The surface this antibody Fv covers on its target, a multi-ubiquitin domain-containing protein from Microbacterium, is made up of one face of a helix, the neighbouring strands and the loops around them. Every structure, contact and outcome here comes from computational prediction, and none has been measured.

Target: MSSTITEKVKNRVVSVTVNRKPVDLPDKHVTGRVIKESAIAQGVAIGLDFQLSEKKGAKFHPVADTDTITVQNGDEFRAVTGEDNS

Starting Fv: VH: QVQLVESGGGLVKPGGSLRLSCAASGFTSDSYKMTWIRQAPGQGLEWVSYIITSVNLIYYADSVKGRFTISRDNAKNSLFLQMNSLRVEDTAVYYCARFDLRNHTEVWGQGTTVTVSS VL: DIQMTQSPSSLSASVGDRVTITCRASQSIQSSVNWYQQKPGKAPKLLIYAASKLASGVPSRFSGSGSGTDFTLTISSLQPEDFATYYCQQTFNPRGWTFGQGTRLEIK

Predicted complex (target, then binder):
Amino acid sequence: MSSTITEKVKNRVVSVTVNRKPVDLPDKHVTGRVIKESAIAQGVAIGLDFQLSEKKGAKFHPVADTDTITVQNGDEFRAVTGEDNS
Amino acid sequence: QVQLVESGGGLVKPGGSLRLSCAASGFTSDSYKMTWIRQAPGQGLEWVSYIITSVNLIYYADSVKGRFTISRDNAKNSLFLQMNSLRVEDTAVYYCARFDLRNHTEVWGQGTTVTVSS
Amino acid sequence: DIQMTQSPSSLSASVGDRVTITCRASQSIQSSVNWYQQKPGKAPKLLIYAASKLASGVPSRFSGSGSGTDFTLTISSLQPEDFATYYCQQTFNPRGWTFGQGTRLEIK
Repeated sequence: MSSTITEKVKNRVVSVTVNRKPVDLPDKHVTGRVIKESAIAQGVAIGLDFQLSEKKGAKFHPVADTDTITVQNGDEFRAVTGEDNS
Repeated sequence: QVQLVESGGGLVKPGGSLRLSCAASGFTSDSYKMTWIRQAPGQGLEWVSYIITSVNLIYYADSVKGRFTISRDNAKNSLFLQMNSLRVEDTAVYYCARFDLRNHTEVWGQGTTVTVSS
Repeated sequence: DIQMTQSPSSLSASVGDRVTITCRASQSIQSSVNWYQQKPGKAPKLLIYAASKLASGVPSRFSGSGSGTDFTLTISSLQPEDFATYYCQQTFNPRGWTFGQGTRLEIK
């Protein structure tokens, strides 16, 4: 009997945006890879090879797949391909 | 090729319990949204519960929160819906569905019927 | 919760007609709308995703348009197999994939 998944959903969900779509994250400490995986699973039209960046003030800063960052509700991310004019 | 088959529906009295199963046949290794969606007789589609498997996030519709529990067994490639404290308004065909949002494909089961009646 | 309101709830049309069904979201959802076709006794079938993109294997007479709050499904020349119930669905908010109430398309 599996009981492990249901209890985690009640706590530590952090709601961010990726490309202006709301995305729930499973923990406040996540990698750039987990952010992209979560976004894809929640319907954001990106690939795992897209470049992720986080808005800090007026500027966006790159977040590598292996970077661990601390997120909070309302944090904003962009994920774009290298072929886009971003 | 992935196929989904629901089972466990039946007739139950109000206040009773049922456990629905959704067995996947075929292989799936990707992260997906696994969903229970129901349709009452002559009515539209209503989402019930889903799990986003890559991040283990679980959601319930307000109408079933606290009464229904979604779970899965990865070894058996199966999704479950434990339904407690059933009400007449829970009467519906229950579909299991897998949503692949990367490839924009969906696989639906045939549905299993739950009837809640005295 | 994001409510999706479809219009009309039903309509009658003839083979060859152009049919338009609309869906309005209670808030801006960008282009995060799917459209589904459902025939009696069958599971729904995905027609359109991301408001305007045609799902694999769907005939080109189906098209979708809109962004923000107002969305349209169009069938350019109705075929006999197109008589069904159609649903829109928002895919914007991960905490619920709410459906419109459906539009039943009947043969005249």

Binder residues are marked HC (heavy chain) or LC (light chain), and unmarked residues belong to the target. Numbering runs sequentially along each chain and follows no antibody scheme. Each design is built on, and compared with, the best sequence so far, called the parent sequence.

## Design 1

With HC I52->L/L101->V and LC R95->E, predicted affinity decreases. In the parent sequence, HC I52 rests against A41 and Q42, HC L101 touches A41, and LC R95 forms a salt bridge with D24. The variant cannot be placed reliably on the target. A glutamate facing the acidic D24 is a plausible cause, but either hydrophobic substitution could contribute.

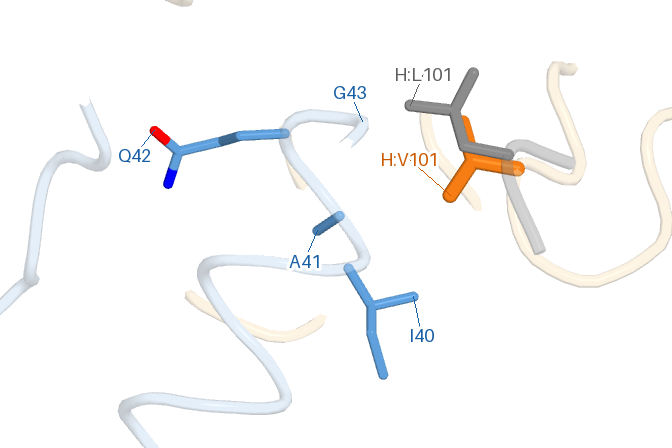
HC L101->V near I40, A41 and Q42, with the old side chain gray, the new one orange and target residues blue. Dashes in these pictures mark polar contacts in a single prediction; the discussion ignores those that don't recur across predictions.

## Design 2

HC L101->I alone increases predicted affinity greatly. Leucine packs only against A41, whereas isoleucine reaches E37, I40, A41 and L48. The pose also shifts, so HC S31 and HC S54 hydrogen-bond to E37 and HC V55 meets V34. The two side chains are isomers, which suggests that shape matters: branching closer to the backbone seems to seat this one better against the helix. This becomes the parent sequence.

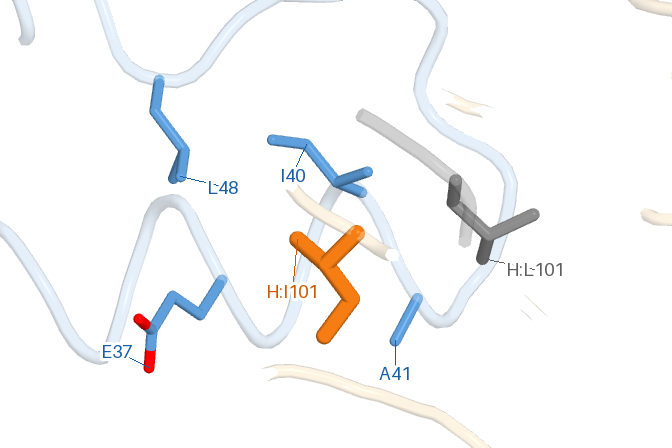
HC L101->I among E37, I40, A41 and L48, with the earlier binder laid onto the variant's pose.

## Design 3

HC K33->W/I52->Y/S54->H brings a large decrease in predicted affinity. All three original residues face the helix: HC K33 hydrogen-bonds to the A41 backbone, HC I52 lies against A41 and Q42, and HC S54 bonds to E37. No dependable pose emerges, possibly because three rings are too bulky for this closely fitted patch.

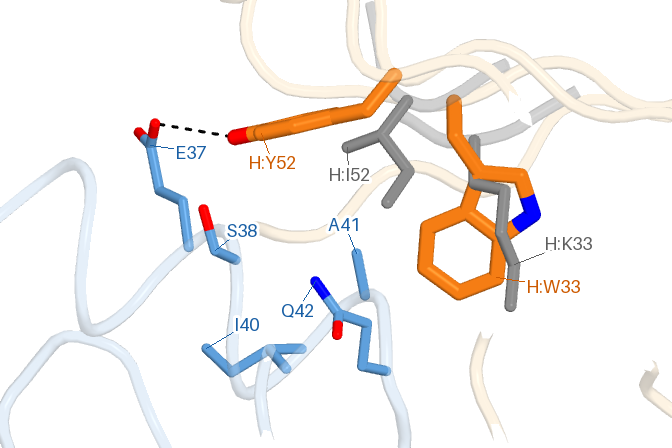
HC K33->W/I52->Y beside E37, S38, A41 and Q42.

## Design 4

After HC N56->W/L57->T and LC T91->I, predicted affinity decreases sharply. HC L57 covers D24 and P26 in the parent sequence, while HC N56 only brushes E7 through K10, and LC T91 grazes K21, Q42 and G43. The variant's placement is uncertain, so lost leucine packing cannot be separated from crowding by the two larger residues.

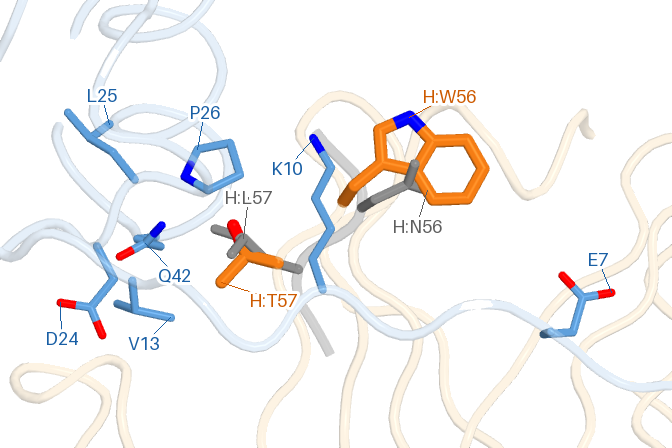
HC N56->W/L57->T with E7, K10, D24 and P26.

## Design 5

LC F92->Y leaves predicted affinity about the same. Either ring lies against K21 and P22, and the added hydroxyl finds no evident partner. A new contact between HC I51 and E7 brings no clear benefit, and the parent sequence stays.

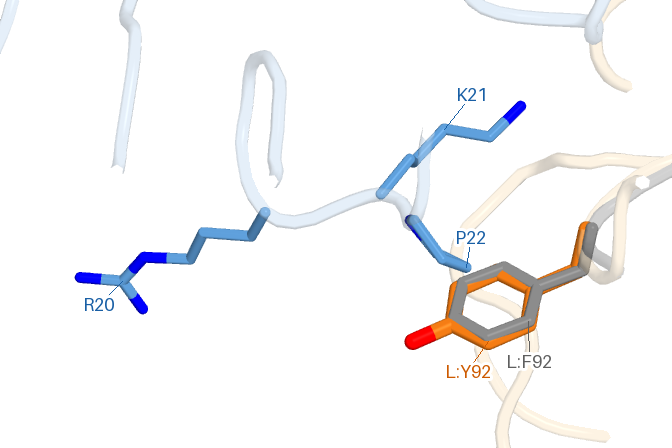
LC F92->Y next to R20, K21 and P22.

## Design 6

For HC K33->L/I101->L/H104->R, predicted affinity is essentially unchanged. HC L33 gives up the hydrogen bond to A41, and HC L101 holds E37, I40 and A41 but loses L48. HC R104 bonds to the I46 backbone, where histidine only skims I40. Contacts from LC F92 to K21 and LC W97 to Q42 also disappear. Gains and losses may cancel, and nothing is carried forward.

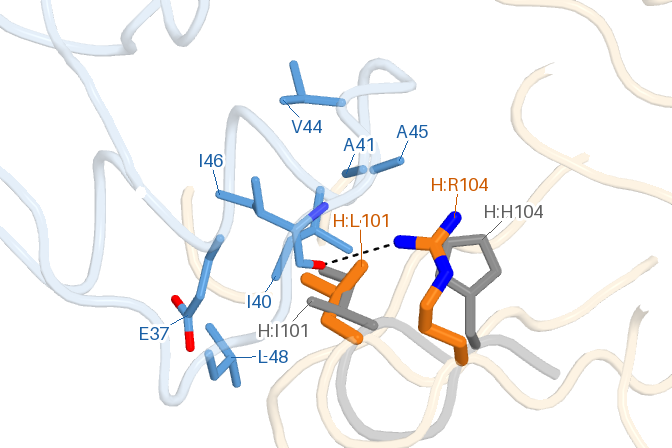
HC I101->L/H104->R near I40, A41, I46 and L48.

## Design 7

HC V55->N/I58->F with LC W97->Y decreases predicted affinity. HC N55 keeps P26 but trades V34 packing for a hydrogen bond to S38. HC F58 contacts E7 and N11 instead of V9, and LC Y97 exchanges Q42 packing for a bond to the A41 backbone. HC Y59 also stops packing against D24. The new hydrogen bonds, which must compete with water, may not repay the lost packing.

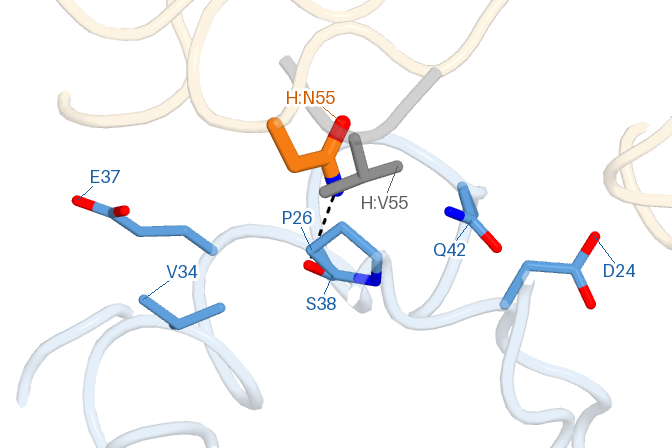
HC V55->N among P26, V34 and S38.

## Design 8

Combining HC I101->L with LC Q30->I/F92->Y decreases predicted affinity steeply, leaving no trustworthy pose. HC L101 and LC Y92 are each tolerated in earlier designs, so suspicion falls on LC I30, which cannot make glutamine's hydrogen bond to the R20 backbone. A branched hydrophobic residue may fit poorly there, though the combination could also be responsible.

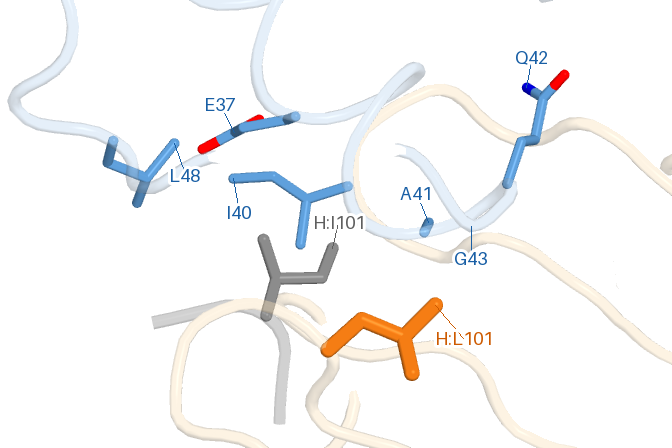
HC I101->L near E37, I40, A41 and L48, overlaid on the parent sequence's pose.

## Design 9

The single substitution HC I52->H causes a large decrease in predicted affinity. Isoleucine fits against A41 and Q42, but with histidine the complex has no well-defined arrangement. The small nonpolar surface of alanine probably suits an aliphatic partner better than a flat, polar ring.

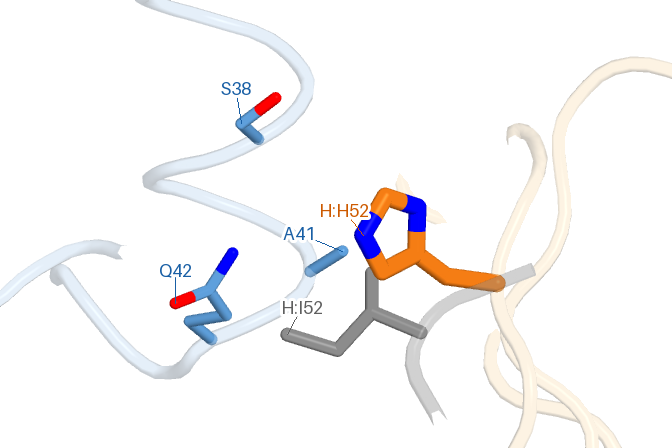
HC I52->H facing S38, A41 and Q42.

## Design 10

With LC S31->A/F92->Y/G96->S, predicted affinity increases, and all three enter the parent sequence. LC Y92 covers K21 and P22 just as phenylalanine does, and the other two positions make no lasting target contact before or after. The contacts do not explain the gain. Since tyrosine alone is neutral in design 5, an effect of the other substitutions on loop shape is possible.

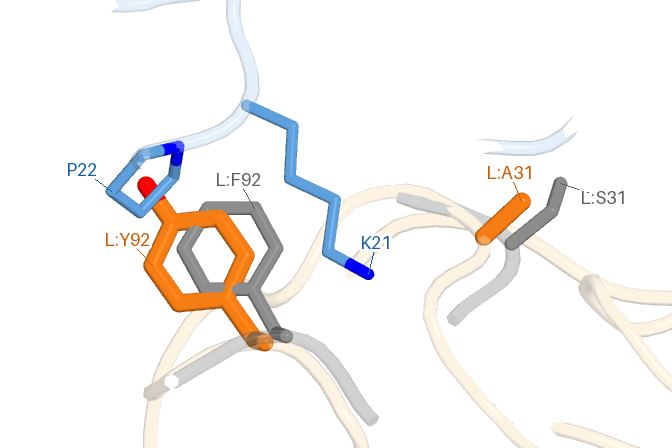
LC S31->A/F92->Y with K21 and P22.

## Design 11

HC R102->S plus LC Q30->S/S32->G makes no appreciable difference to predicted affinity. Removing HC R102 takes a positive charge away from the target's R33 but sacrifices most of the L48 contact. LC S30 loses the bond to R20, LC position 32 still only grazes K21, and LC W97 gains contact with G43. The parent sequence is retained. The R20 bond looks dispensable, so its loss alone is unlikely to explain design 8.

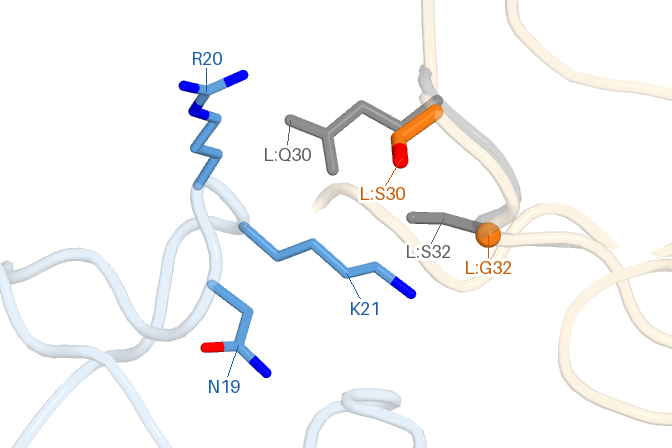
LC Q30->S/S32->G beside N19, R20 and K21.

## Design 12

HC N56->A and LC S32->D/R95->K together decrease predicted affinity markedly. The first two positions sit at the fringe of the interface, whereas LC R95 both pairs with D24 and hydrogen-bonds to S15. Lysine keeps the charge but lacks the forked guanidinium group that can span two partners. That is a reasonable explanation, although without a reliable pose the other substitutions cannot be excluded.

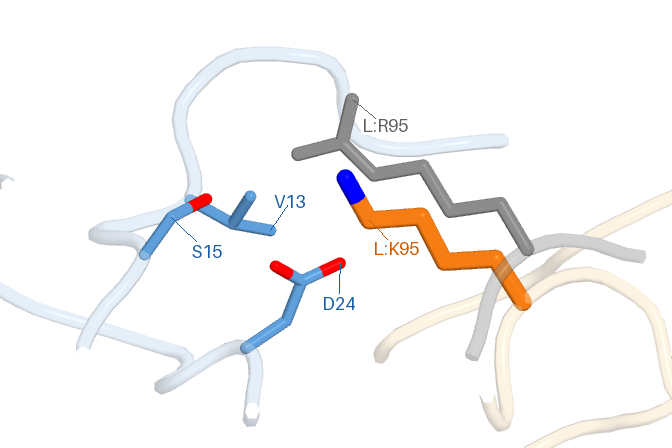
LC R95->K near V13, S15 and D24, overlaid on the parent sequence's pose.

## Design 13

HC K33->L/T105->K with LC Q30->S increases predicted affinity, giving a new parent sequence. Locally there are only losses: HC L33 drops the bond to A41, LC S30 drops the bond to R20, and HC position 105 has no steady contact either way. The benefit appears indirect. HC H104 now packs against I40 and bonds to the I46 backbone, and the LC Y92 backbone bonds to K21, although LC W97 leaves Q42. No single substitution can be credited.

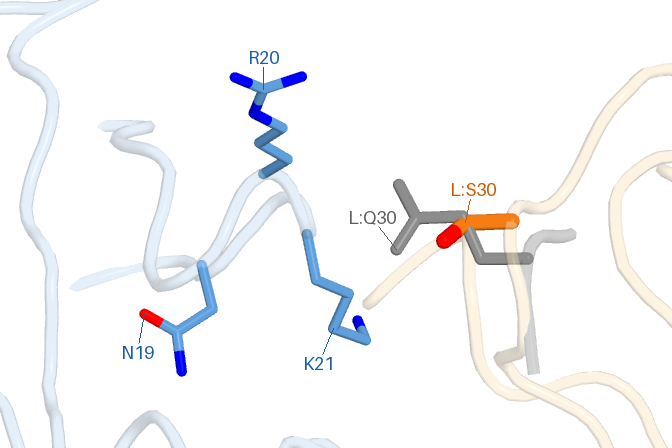
LC Q30->S near N19, R20 and K21.

## Design 14

After HC R102->S/N103->T and LC S32->G, predicted affinity holds roughly steady. HC S102 retains only a trace of arginine's packing against L48, HC position 103 remains off the target, and LC G32 loses a faint contact with K21. These side chains seem to contribute little overall, and the substitutions are not kept.

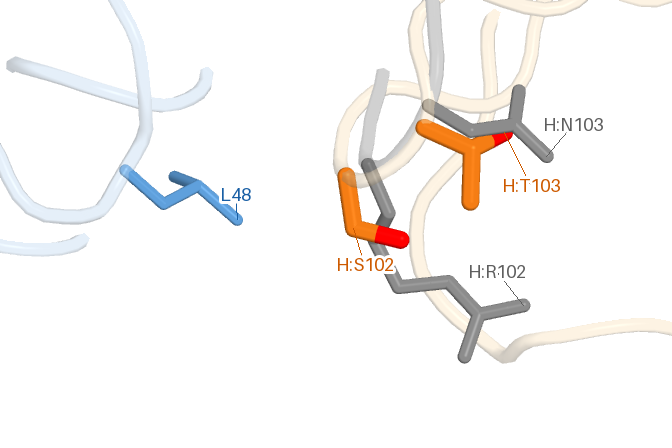
HC R102->S/N103->T next to L48.

## Design 15

HC I52->L/R102->W with LC P94->F decreases predicted affinity heavily, and the binding mode becomes uncertain. In the parent sequence, HC I52 meets A41 and Q42, HC R102 meets L48, and LC P94 nestles against P22, D24 and Q42. Replacing proline adds bulk and removes a backbone constraint, which could distort the loop. HC I52->L is also suspect, since design 1 shares it.

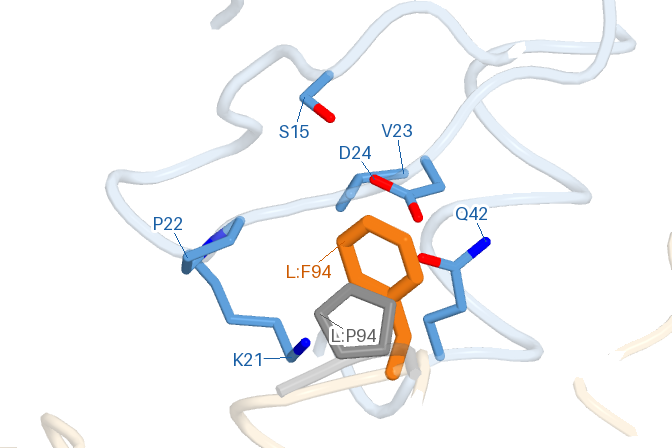
LC P94->F near P22, V23, D24 and Q42, overlaid on the parent sequence's pose.

## Design 16

With HC M34->D and LC S32->G/A51->D, predicted affinity increases, and this becomes the parent sequence. Neither aspartate contacts the target steadily, nor do the residues they replace, and LC G32 only brushes K21 and G43. Elsewhere, LC S30 bonds to the R20 backbone and LC P94 gains V23, while HC F99 loses I40. The loops may be settling differently, but the contacts do not reveal which substitution is responsible.

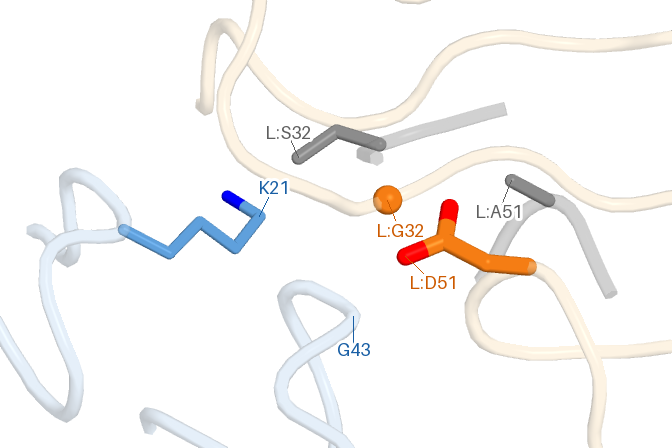
LC S32->G/A51->D with K21 and G43.

## Design 17

HC H104->F and LC T91->N/P94->G produce a large decrease in predicted affinity. HC F104 still touches I40 but has no ring nitrogen to bond to the I46 backbone. LC N91 keeps a hydrogen bond to K21, while LC G94 abandons proline's packing against P22, V23 and D24. The bonds from LC S30 to R20 and LC Y92 to K21 also vanish, consistent with a looser light-chain fit.

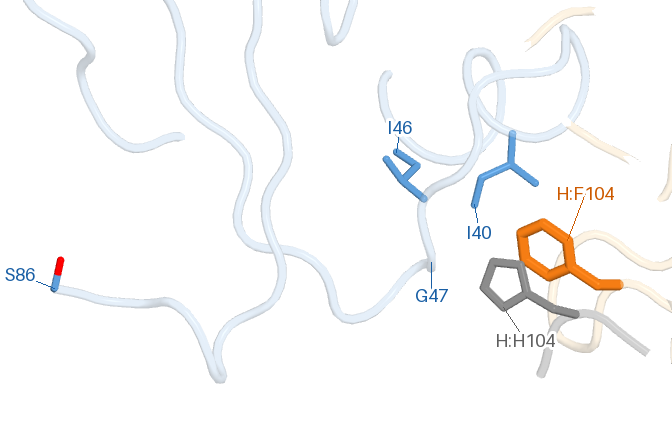
HC H104->F beside I40, I46 and G47.

## The final sequence and what the target wants

Design 16 is the best overall, with a confidently modelled interface and predicted affinity far above the start. It carries HC K33->L/M34->D/L101->I/T105->K and LC Q30->S/S31->A/S32->G/A51->D/F92->Y/G96->S.

Final Fv: VH: QVQLVESGGGLVKPGGSLRLSCAASGFTSDSYLDTWIRQAPGQGLEWVSYIITSVNLIYYADSVKGRFTISRDNAKNSLFLQMNSLRVEDTAVYYCARFDIRNHKEVWGQGTTVTVSS VL: DIQMTQSPSSLSASVGDRVTITCRASQSISAGVNWYQQKPGKAPKLLIYADSKLASGVPSRFSGSGSGTDFTLTISSLQPEDFATYYCQQTYNPRSWTFGQGTRLEIK

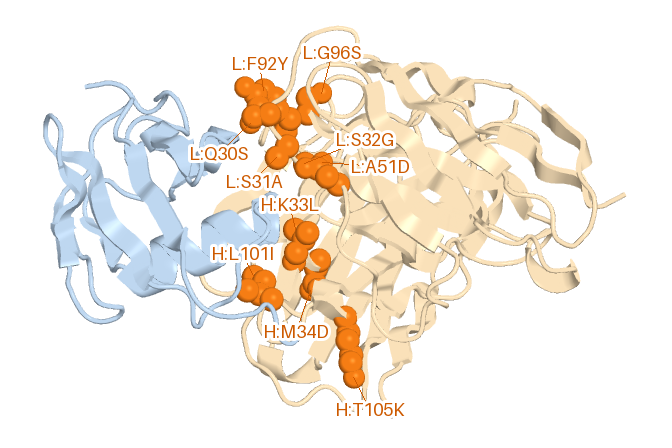
The whole final complex, with the target pale blue, the binder pale orange and side chains that differ from the start as orange spheres.

On the helix, the predictions favor branched aliphatic residues around I40 and A41. The clearest evidence, from single substitutions, supports HC I101 and HC I52. Around them, HC S31 and HC S54 offer small hydrogen-bond donors to E37, HC V55 covers P26 and V34, and HC H104 combines packing with a bond to the I46 backbone.

Along the strands, they favor arginine at LC 95 for D24 and S15, proline at LC 94 against P22 through D24, and either phenylalanine or tyrosine at LC 92 over P22. HC L57 and HC Y59 complete the contacts around D24. Small residues are tolerated at LC 30 to 32, as is serine at HC 102.

The predictions argue against histidine at HC 52. Less certainly, because the evidence comes from combined substitutions, they also disfavor other replacements there, changing LC P94 or LC R95, adding bulky rings near the helix, and trading hydrophobic packing for polar contacts.